# Substitutions in a nanobody against a streptococcal PTS transporter subunit

The target was the PTS system sugar-specific transporter subunit EII from Streptococcus.

Target sequence: MKVILLGHGHCASGYLSSLEMIAGKQEHVEAIDFSDSMTSQELEEKLEVSLVNEDEVLILCDLLGGTPFKLAAARALRSETQTIEAISGLNLSMLLEVALGVTSLGDDAVEKVIFSAKSGIMSAKDLFKPSAEAEEDGEGI

Starting nanobody, numbered sequentially: QVQLQESGGGLVQAGGSLRLSCAASGNIFGLPNMGWYRQAPGKEREFVAAIDYGGDTLYADSVKGRFTISRDNAKNTVYLQMNSLKPEDTAVYYCASGYSLYWGQGTQVTVSS

Computed backbone of the complex, before any changes:
């Protein structure tokens, strides 16, 4: 399975850099940056080059409703010969799961990736709540 | 470093039950995402179940209604209760955490017909 990161500015290449720092080089993960000098047509052309000869592709986009996601979603929905899925709301938890845990686009793959992405979003207050052990006073003598 | 240790595997007859445990240790407070994968001989590793820090769960369709994942955050331990076991559940079961960054060594589950 190929993984393509697609995002505004240096978002995609920045996430790829973070993945490589944590997990080493992942040969199946590619970043495509949507720079301010680029048209949406140029972005689409770069995406198409990366899709050549790929049977299964997961595209991770930074922003729901952004140009990268609109292009990726349209391409995924019109695909006839390739299995292509597109997910928005890229975060590092999502990327780690996709790179290390999900190896194919089976029936549960997209749900698992979304679950992992959401599970990485936590307020510090909720994560580090003091654990209060209720000490049950035993009936002593 | 996080270390994961599975236990509770074994041989069981079809229709039987097993409970797997995964204890997490290391220098990181309770990983927010823990789960189970399995791999049968000659097959790709597949997702089984996951649980987040808040207790929300996800199950593969093949195990829904038969398997239950739970966690004890105080012990950094995750459990997989496997009921109504079938021969096709035979596999090595792996605990994973840190969004699949950390893996245990696996525990064998064999379901005889």
């Amino acid at each position: 399975m190929k993984v393509i990161l697609l995002g505004h500015g240096h978002c995609a290449s920045g996430y790829l850099s973070s993945l490589e720092m944590i997990a080493g080089k992942q040969e199946h993960v590619e970043a495509i940056d949507f720079s301010d000098s680029m048209t949406s047509q140029e972005l689409e052309e770069k995406l198409e080059v990366s899709l050549v000869n790929e049977d299964e592709v997961l595209i991770l986009c930074d922003l729901l409703g952004g140009t990268p996601f609109k292009l990726a979603a349209a391409r995924a929905l019109r695909s006839e010969t390739q299995t292509i899925e597109a997910i928005s709301g890229l975060n590092l938890s999502m990327l780690l799961e996709v790179a290390l845990g999900v190896t194919s686009l089976g029936d549960d793959a997209v749900e698992k990736v979304i679950f992992s992405a959401k599970s990485g979003i936590m307020s510090a207050k909720d994560l580090f709540k003091p654990s209060a052990e209720a000490e049950e006073d035993g009936e002593g003598i | 470093q996080v270390q994961l240790q599975e236990s509770g595997g074994g041989l069981v007859q079809a229709g039987g039950s097993l409970r797997l445990s995964c204890a997490a240790s290391g220098n990181i407070f309770g990983l927010p995402n823990m789960g189970w994968y399995r791999q049968a001989p000659g097959k790709e590793r597949e997702f089984v179940a996951a649980i987040d820090y808040g207790g929300d769960t996800l199950y593969a369709d093949s195990v829904k209604g038969r398997f239950t994942i739970s966690r004890d955050n105080a012990k950094n331990t995750v459990y997989l209760q496997m009921n109504s076991l079938k021969p096709e559940d035979t596999a090595v079961y792996y605990c994973a955490s840190g969004y699949s960054l950390y893996w245990g060594q696996g525990t064998q589950v064999t379901v005889s017909s």

Nothing was tested at the bench; all structures and effects on binding were computed.

## Round 1: Leu101 to Thr

On the matter of Leu101 to Thr in CDR3, predicted binding suffered relative to the reference, the best design so far and at this point the starting nanobody. Leucine had rested against the target's Ile22 and Leu100. The shorter, more polar threonine only grazed Leu100, probably leaving this hydrophobic patch poorly covered.

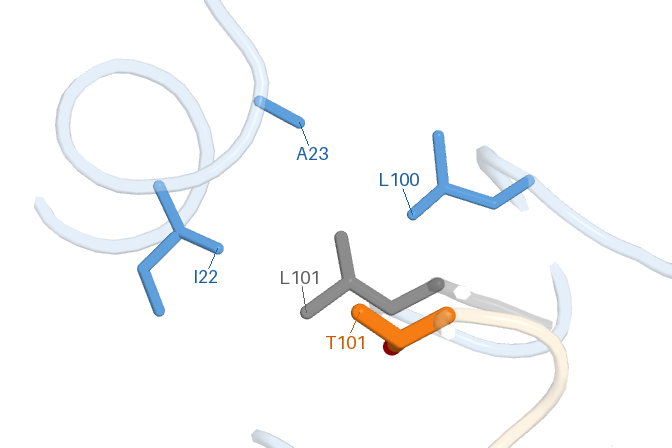
Leu101 to Thr, with the old side chain gray, the new one orange, and target Ile22, Ala23 and Leu100 blue. Each close-up shows one of several predicted models, with close polar atoms joined by dashes; some don't hold up in repeat predictions, and the text doesn't count them.

## Round 2: Pro32 to Lys

Next came Pro32 to Lys in CDR1, which left predicted binding about the same. Proline had brushed the target's Ser119, and lysine brushed Leu127 instead, finding no partner for its charge. Proline stayed.

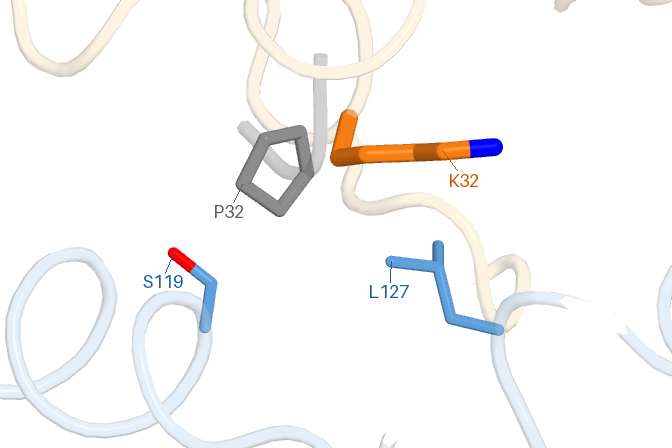
Pro32 to Lys, with target Ser119 and Leu127.

## Round 3: Tyr59 to Asp

In this binder, Tyr59 to Asp did not appreciably alter modelled binding and was not kept. Both versions of this CDR2 residue had only marginal contact with the target's Asp108, apparently too little for the added negative charge to matter.

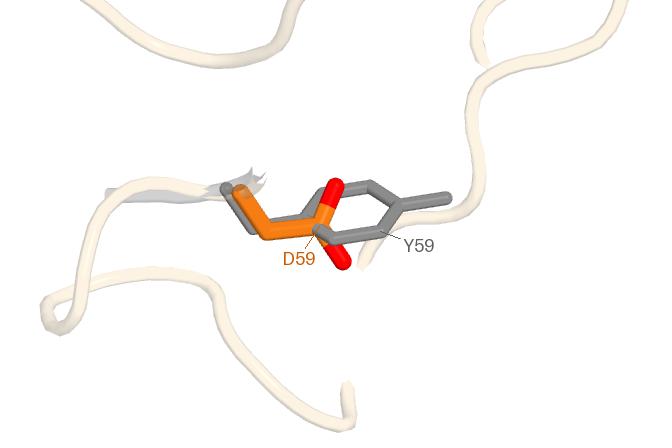
Tyr59 to Asp, with no target residue near enough to draw.

## Round 4: Pro32 to Val

With Pro32 to Val, predicted binding improved, and this design became the reference. Valine, like proline, merely skimmed the target's Ser119, so its own contacts did not explain the gain.

Nearby, binder Ile28 took over from Phe29 against target Leu127, and Phe29 also left target Phe128. Farther off, binder Glu44 gained a hydrogen bond to target Ser104. Valine may have let CDR1 settle differently.

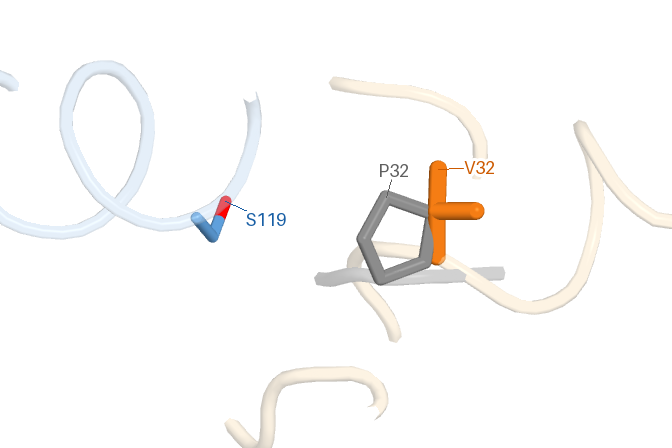
Pro32 to Val, with target Ser119.

## Round 5: Ser100 to Glu

Turning to CDR3, Ser100 to Glu hurt predicted binding. Serine had hydrogen-bonded to the target's Glu97 and lain against its Leu100. Glutamate formed a salt bridge with target Lys112, but replaced that hydrogen bond with a close approach of like charges. Binder Leu101 also lost target Ile22, suggesting that the larger side chain disturbed the loop.

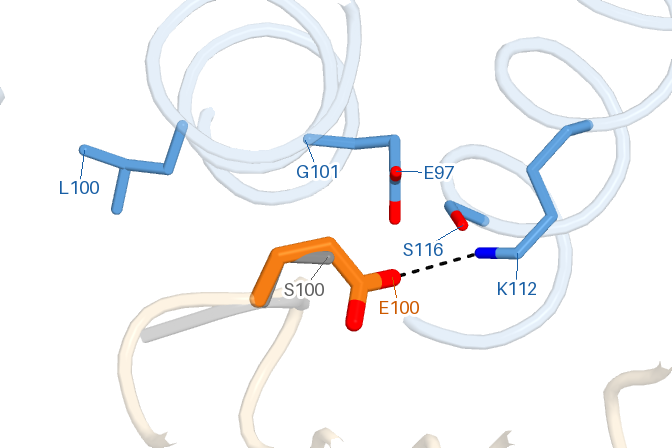
Ser100 to Glu, with target Glu97, Leu100, Gly101 and Lys112.

## Round 6: Ser100 to Phe

In this binder, Ser100 to Phe sharply reduced predicted binding. The ring pressed against the target's Glu97, Leu100 and Gly101 but could not replace serine's hydrogen bond. The nanobody shifted on the target, and its framework residues Tyr37, Glu44 and Arg45 lost their existing hydrogen bonds. The site seemed too tight for a ring.

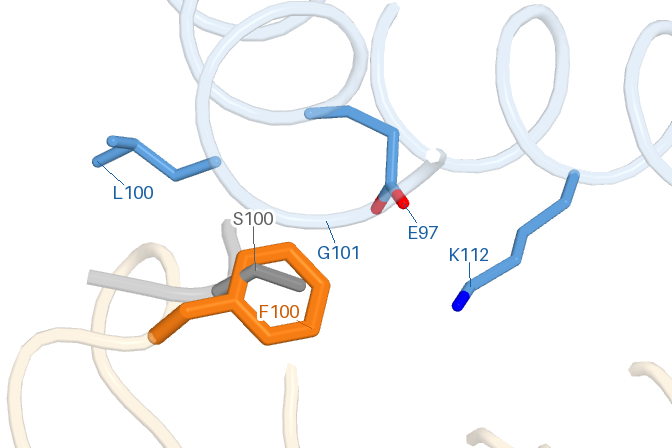
Ser100 to Phe, with target Glu97, Leu100 and Gly101.

## Round 7: Asp52 to Tyr

As for Asp52 to Tyr in CDR2, computed binding suffered badly. Aspartate had sat against the target's Phe115 and Ser119, and tyrosine kept both while reaching Met122. These contacts did not account for the drop, though a broad, rigid ring may have been hard to accommodate against the helix.

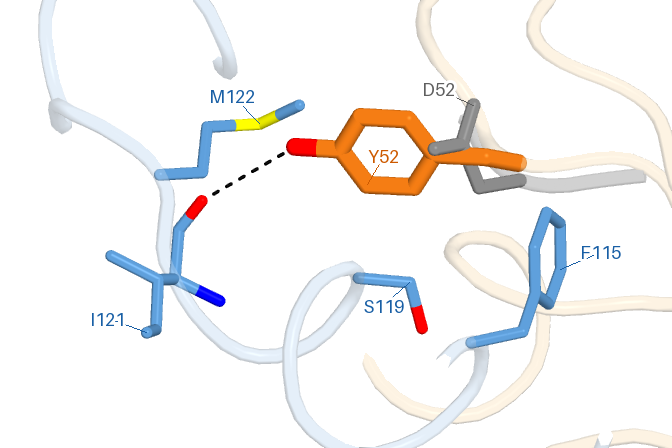
Asp52 to Tyr, with target Phe115, Ser119 and Met122.

## Round 8: Ser100 to Arg

Ser100 to Arg hurt predicted binding. Arginine exchanged serine's hydrogen bond for a salt bridge with the target's Glu97, an attractive pairing on paper. However, binder Tyr37 lost its own bond to Glu97, and binder Glu44 lost target Ser104. Complementary charge apparently could not make up for the extra bulk.

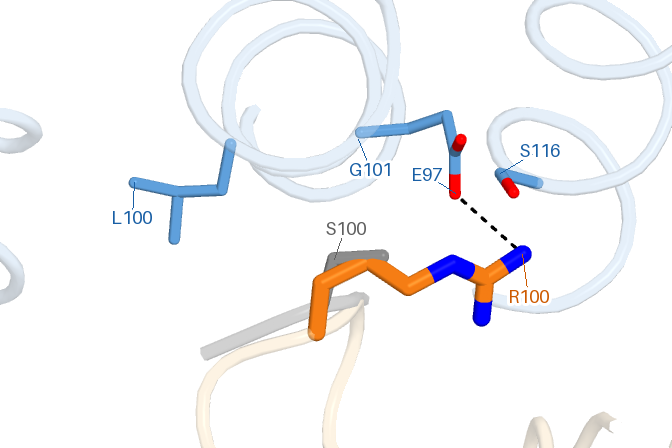
Ser100 to Arg, with target Glu97, Leu100 and Gly101.

## Round 9: Tyr53 to Phe

In this binder, Tyr53 to Phe made little difference to modelled binding. Either ring in this CDR2 position lay against the target's Met122 and Leu127, suggesting that the hydroxyl contributed little. The reference kept tyrosine.

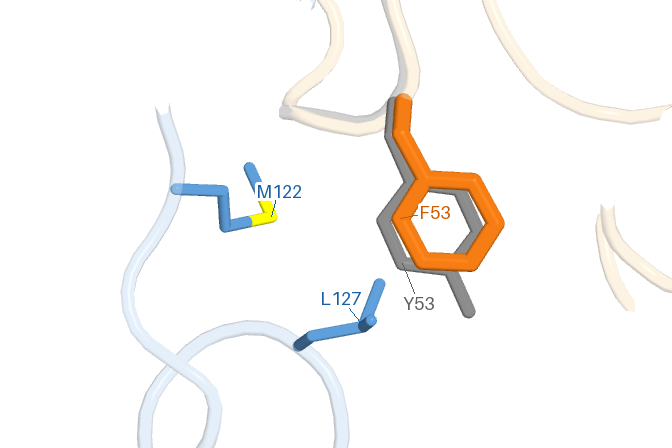
Tyr53 to Phe, with target Met122 and Leu127.

## Round 10: Tyr53 to Ser

On the matter of Tyr53 to Ser, predicted binding was largely unaffected. Serine scarcely reached the target's Met122 and Leu127, so even the ring's packing appeared dispensable. Tyrosine again stayed.

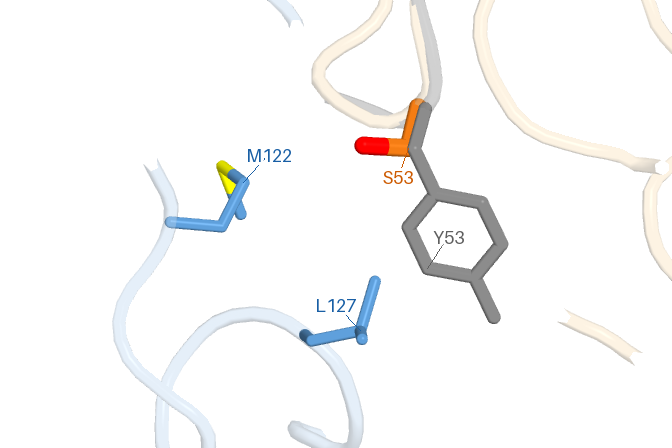
Tyr53 to Ser, with target Met122 and Leu127.

## Round 11: Ile28 to Met

Back in CDR1, Ile28 to Met hardly changed predicted binding and was set aside. Methionine met the target's Leu127 as isoleucine had, consistent with one hydrophobic side chain standing in for another.

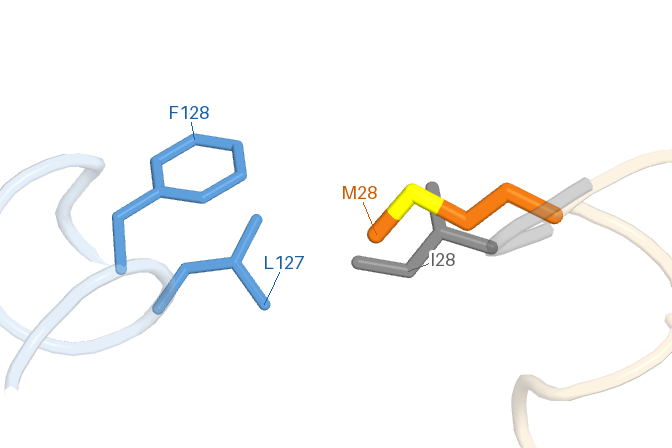
Ile28 to Met, with target Leu127 and Phe128.

## Round 12: Val32 to Ile

In this binder, Val32 to Ile left computed binding essentially level. Both branched side chains only grazed the target's Ser119, so the extra carbon found nothing new to cover. Valine remained.

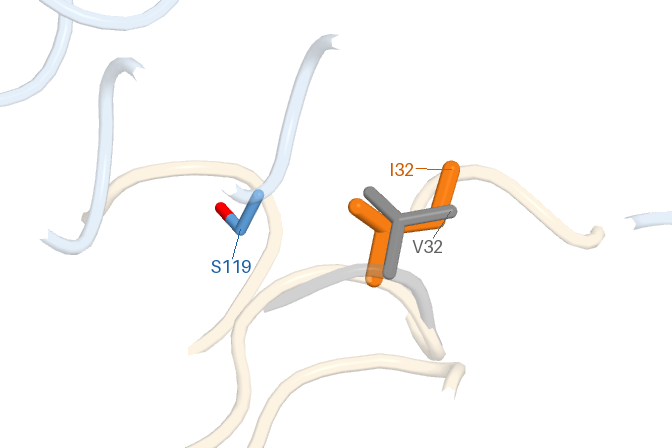
Val32 to Ile, with target Ser119.

## Round 13: Ser100 to Leu

With Ser100 to Leu, predicted binding suffered. The new side chain contacted the target's Leu100 and Gly101 but gave up the hydrogen bond to Glu97. Binder Tyr37, Glu44 and Arg45 lost hydrogen bonds too. Acidic, aromatic, basic and aliphatic replacements had now all fared worse, pointing to a need for serine's small size and hydroxyl.

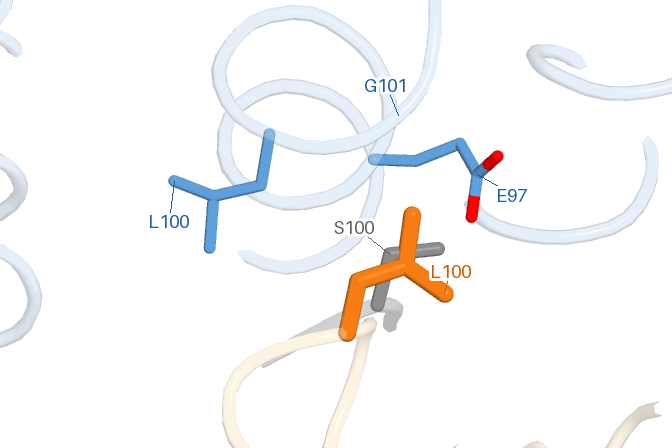
Ser100 to Leu, with target Glu97, Leu100 and Gly101.

## Round 14: Asp52 to Lys

Asp52 to Lys did little to predicted binding and was not adopted. Lysine kept aspartate's contacts with the target's Phe115 and Ser119. Since reversing the charge was tolerated, tyrosine's earlier penalty more likely came from its shape than from removal of the acid.

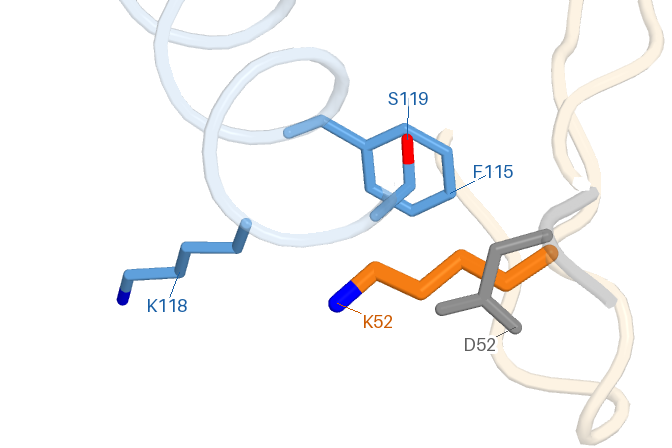
Asp52 to Lys, with target Phe115, Lys118 and Ser119.

## Round 15: Asn33 to Ser

In this binder, Asn33 to Ser in CDR1 did not appreciably alter predicted binding. Asparagine had hydrogen-bonded to the target's Ser119, whereas serine only brushed Lys112 and Ser116. That bond seemed to count for little, though asparagine was retained.

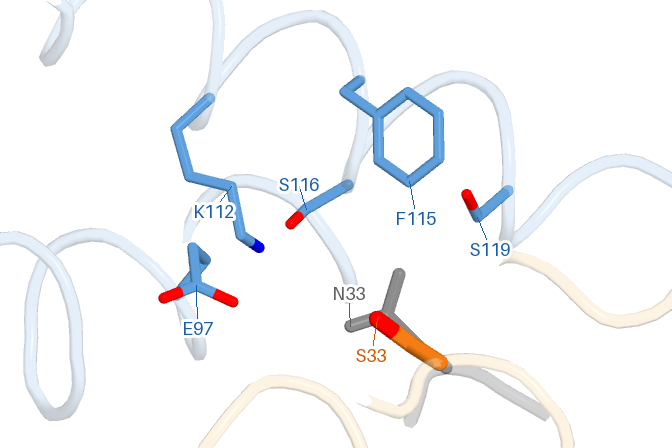
Asn33 to Ser, with target Lys112, Ser116 and Ser119.

## Round 16: Leu58 to Tyr

As for Leu58 to Tyr in CDR2, modelled binding suffered. Tyrosine preserved leucine's packing against the target's Glu111, Lys112 and Phe115 and added a hydrogen bond to Asp108. Meanwhile, binder Asn33 switched from target Ser119 to Glu97, and binder Glu44 lost target Ser104. The ring may have unsettled the fit, but the contacts gave no clear cause.

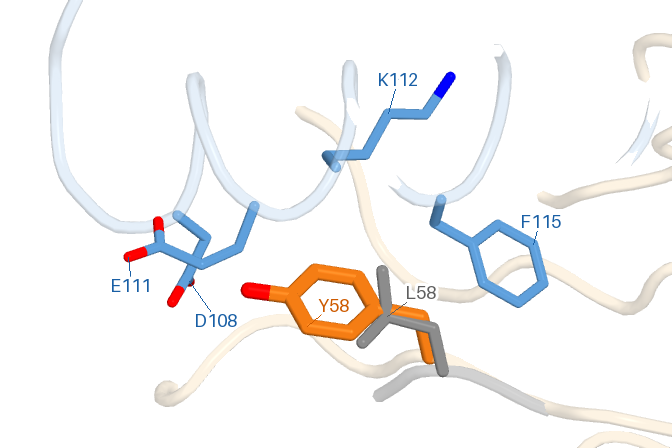
Leu58 to Tyr, with target Asp108, Glu111, Lys112 and Phe115.

## Round 17: Tyr99 to His

In CDR3, Tyr99 to His helped predicted binding, and this design became the reference. Tyrosine had packed among the target's Ser93, Leu96, Glu97, Ser116 and Gly120. Histidine lay against Ser93, Leu96 and Ser119, hydrogen-bonded to Ser93, and made a backbone-to-backbone hydrogen bond with Glu97.

Binder Asn33 also traded its bond to target Ser119 for one to Glu97. The smaller, polar ring probably suited this serine-lined site between helices.

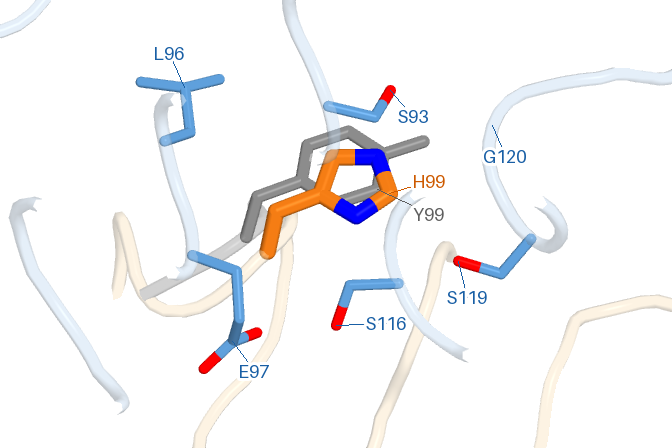
Tyr99 to His, with target Ser93, Leu96, Glu97 and Ser119.

## Round 18: Gly54 to Tyr

In this binder, Gly54 to Tyr reduced predicted binding. Glycine had only skimmed the target's Met122, while tyrosine packed against Met122 and Asp126 and hydrogen-bonded to the latter. The added contacts did not explain the loss; perhaps CDR2 relied on glycine's backbone freedom.

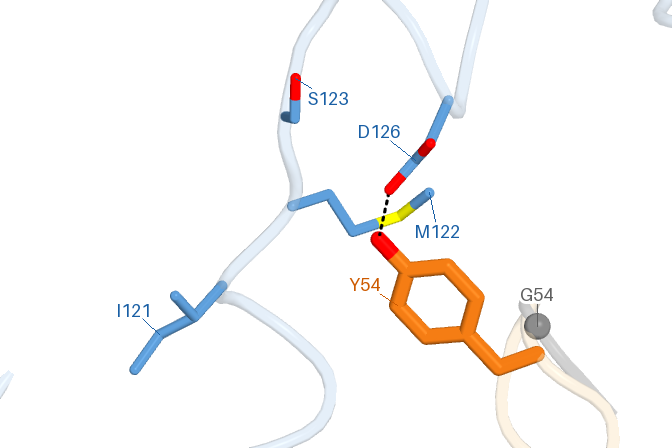
Gly54 to Tyr, with target Met122 and Asp126.

## The resulting design

The best design came from round 17 and carried Pro32 to Val and Tyr99 to His. It was predicted to bind better than the starting nanobody, with a confidently modelled interface.

Final sequence: QVQLQESGGGLVQAGGSLRLSCAASGNIFGLVNMGWYRQAPGKEREFVAAIDYGGDTLYADSVKGRFTISRDNAKNTVYLQMNSLKPEDTAVYYCASGHSLYWGQGTQVTVSS

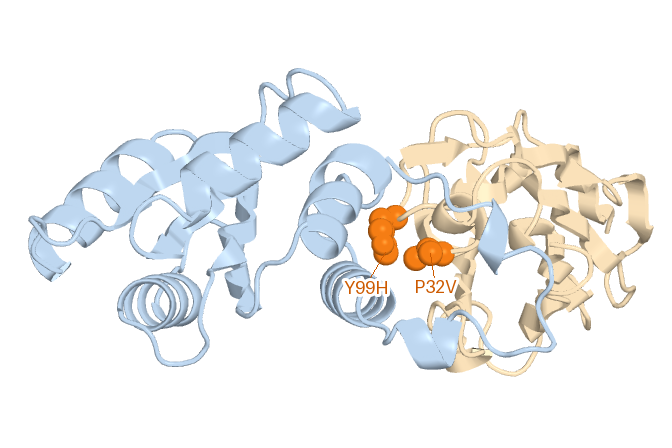
The final complex, with the target pale blue, the binder pale orange and the substituted side chains as orange spheres.

## What this target wants from a binder

The predictions favored a closely fitted CDR3: histidine at 99 bonding to target Ser93, small serine at 100 bonding to target Glu97, and hydrophobic leucine at 101 covering target Ile22 and Leu100. Binder Asn33, Tyr37 and Arg45 added hydrogen bonds around this core, although Asn33 had been replaceable before histidine arrived.

Binder Phe47, Ala50 and Leu58 covered the target helix bearing Lys112 and Phe115, with leucine preferred over tyrosine at 58. Valine or isoleucine was favored at binder position 32, while 28, 53 and 59 tolerated the substitutions tried, and 52 accepted either charge.

The predictions argued against enlarging the binder's Ser100, swapping Leu101 for a smaller polar residue, or placing tyrosine at 52, 54 or 58. A new salt bridge or extra packing was not enough in itself to improve modelled binding.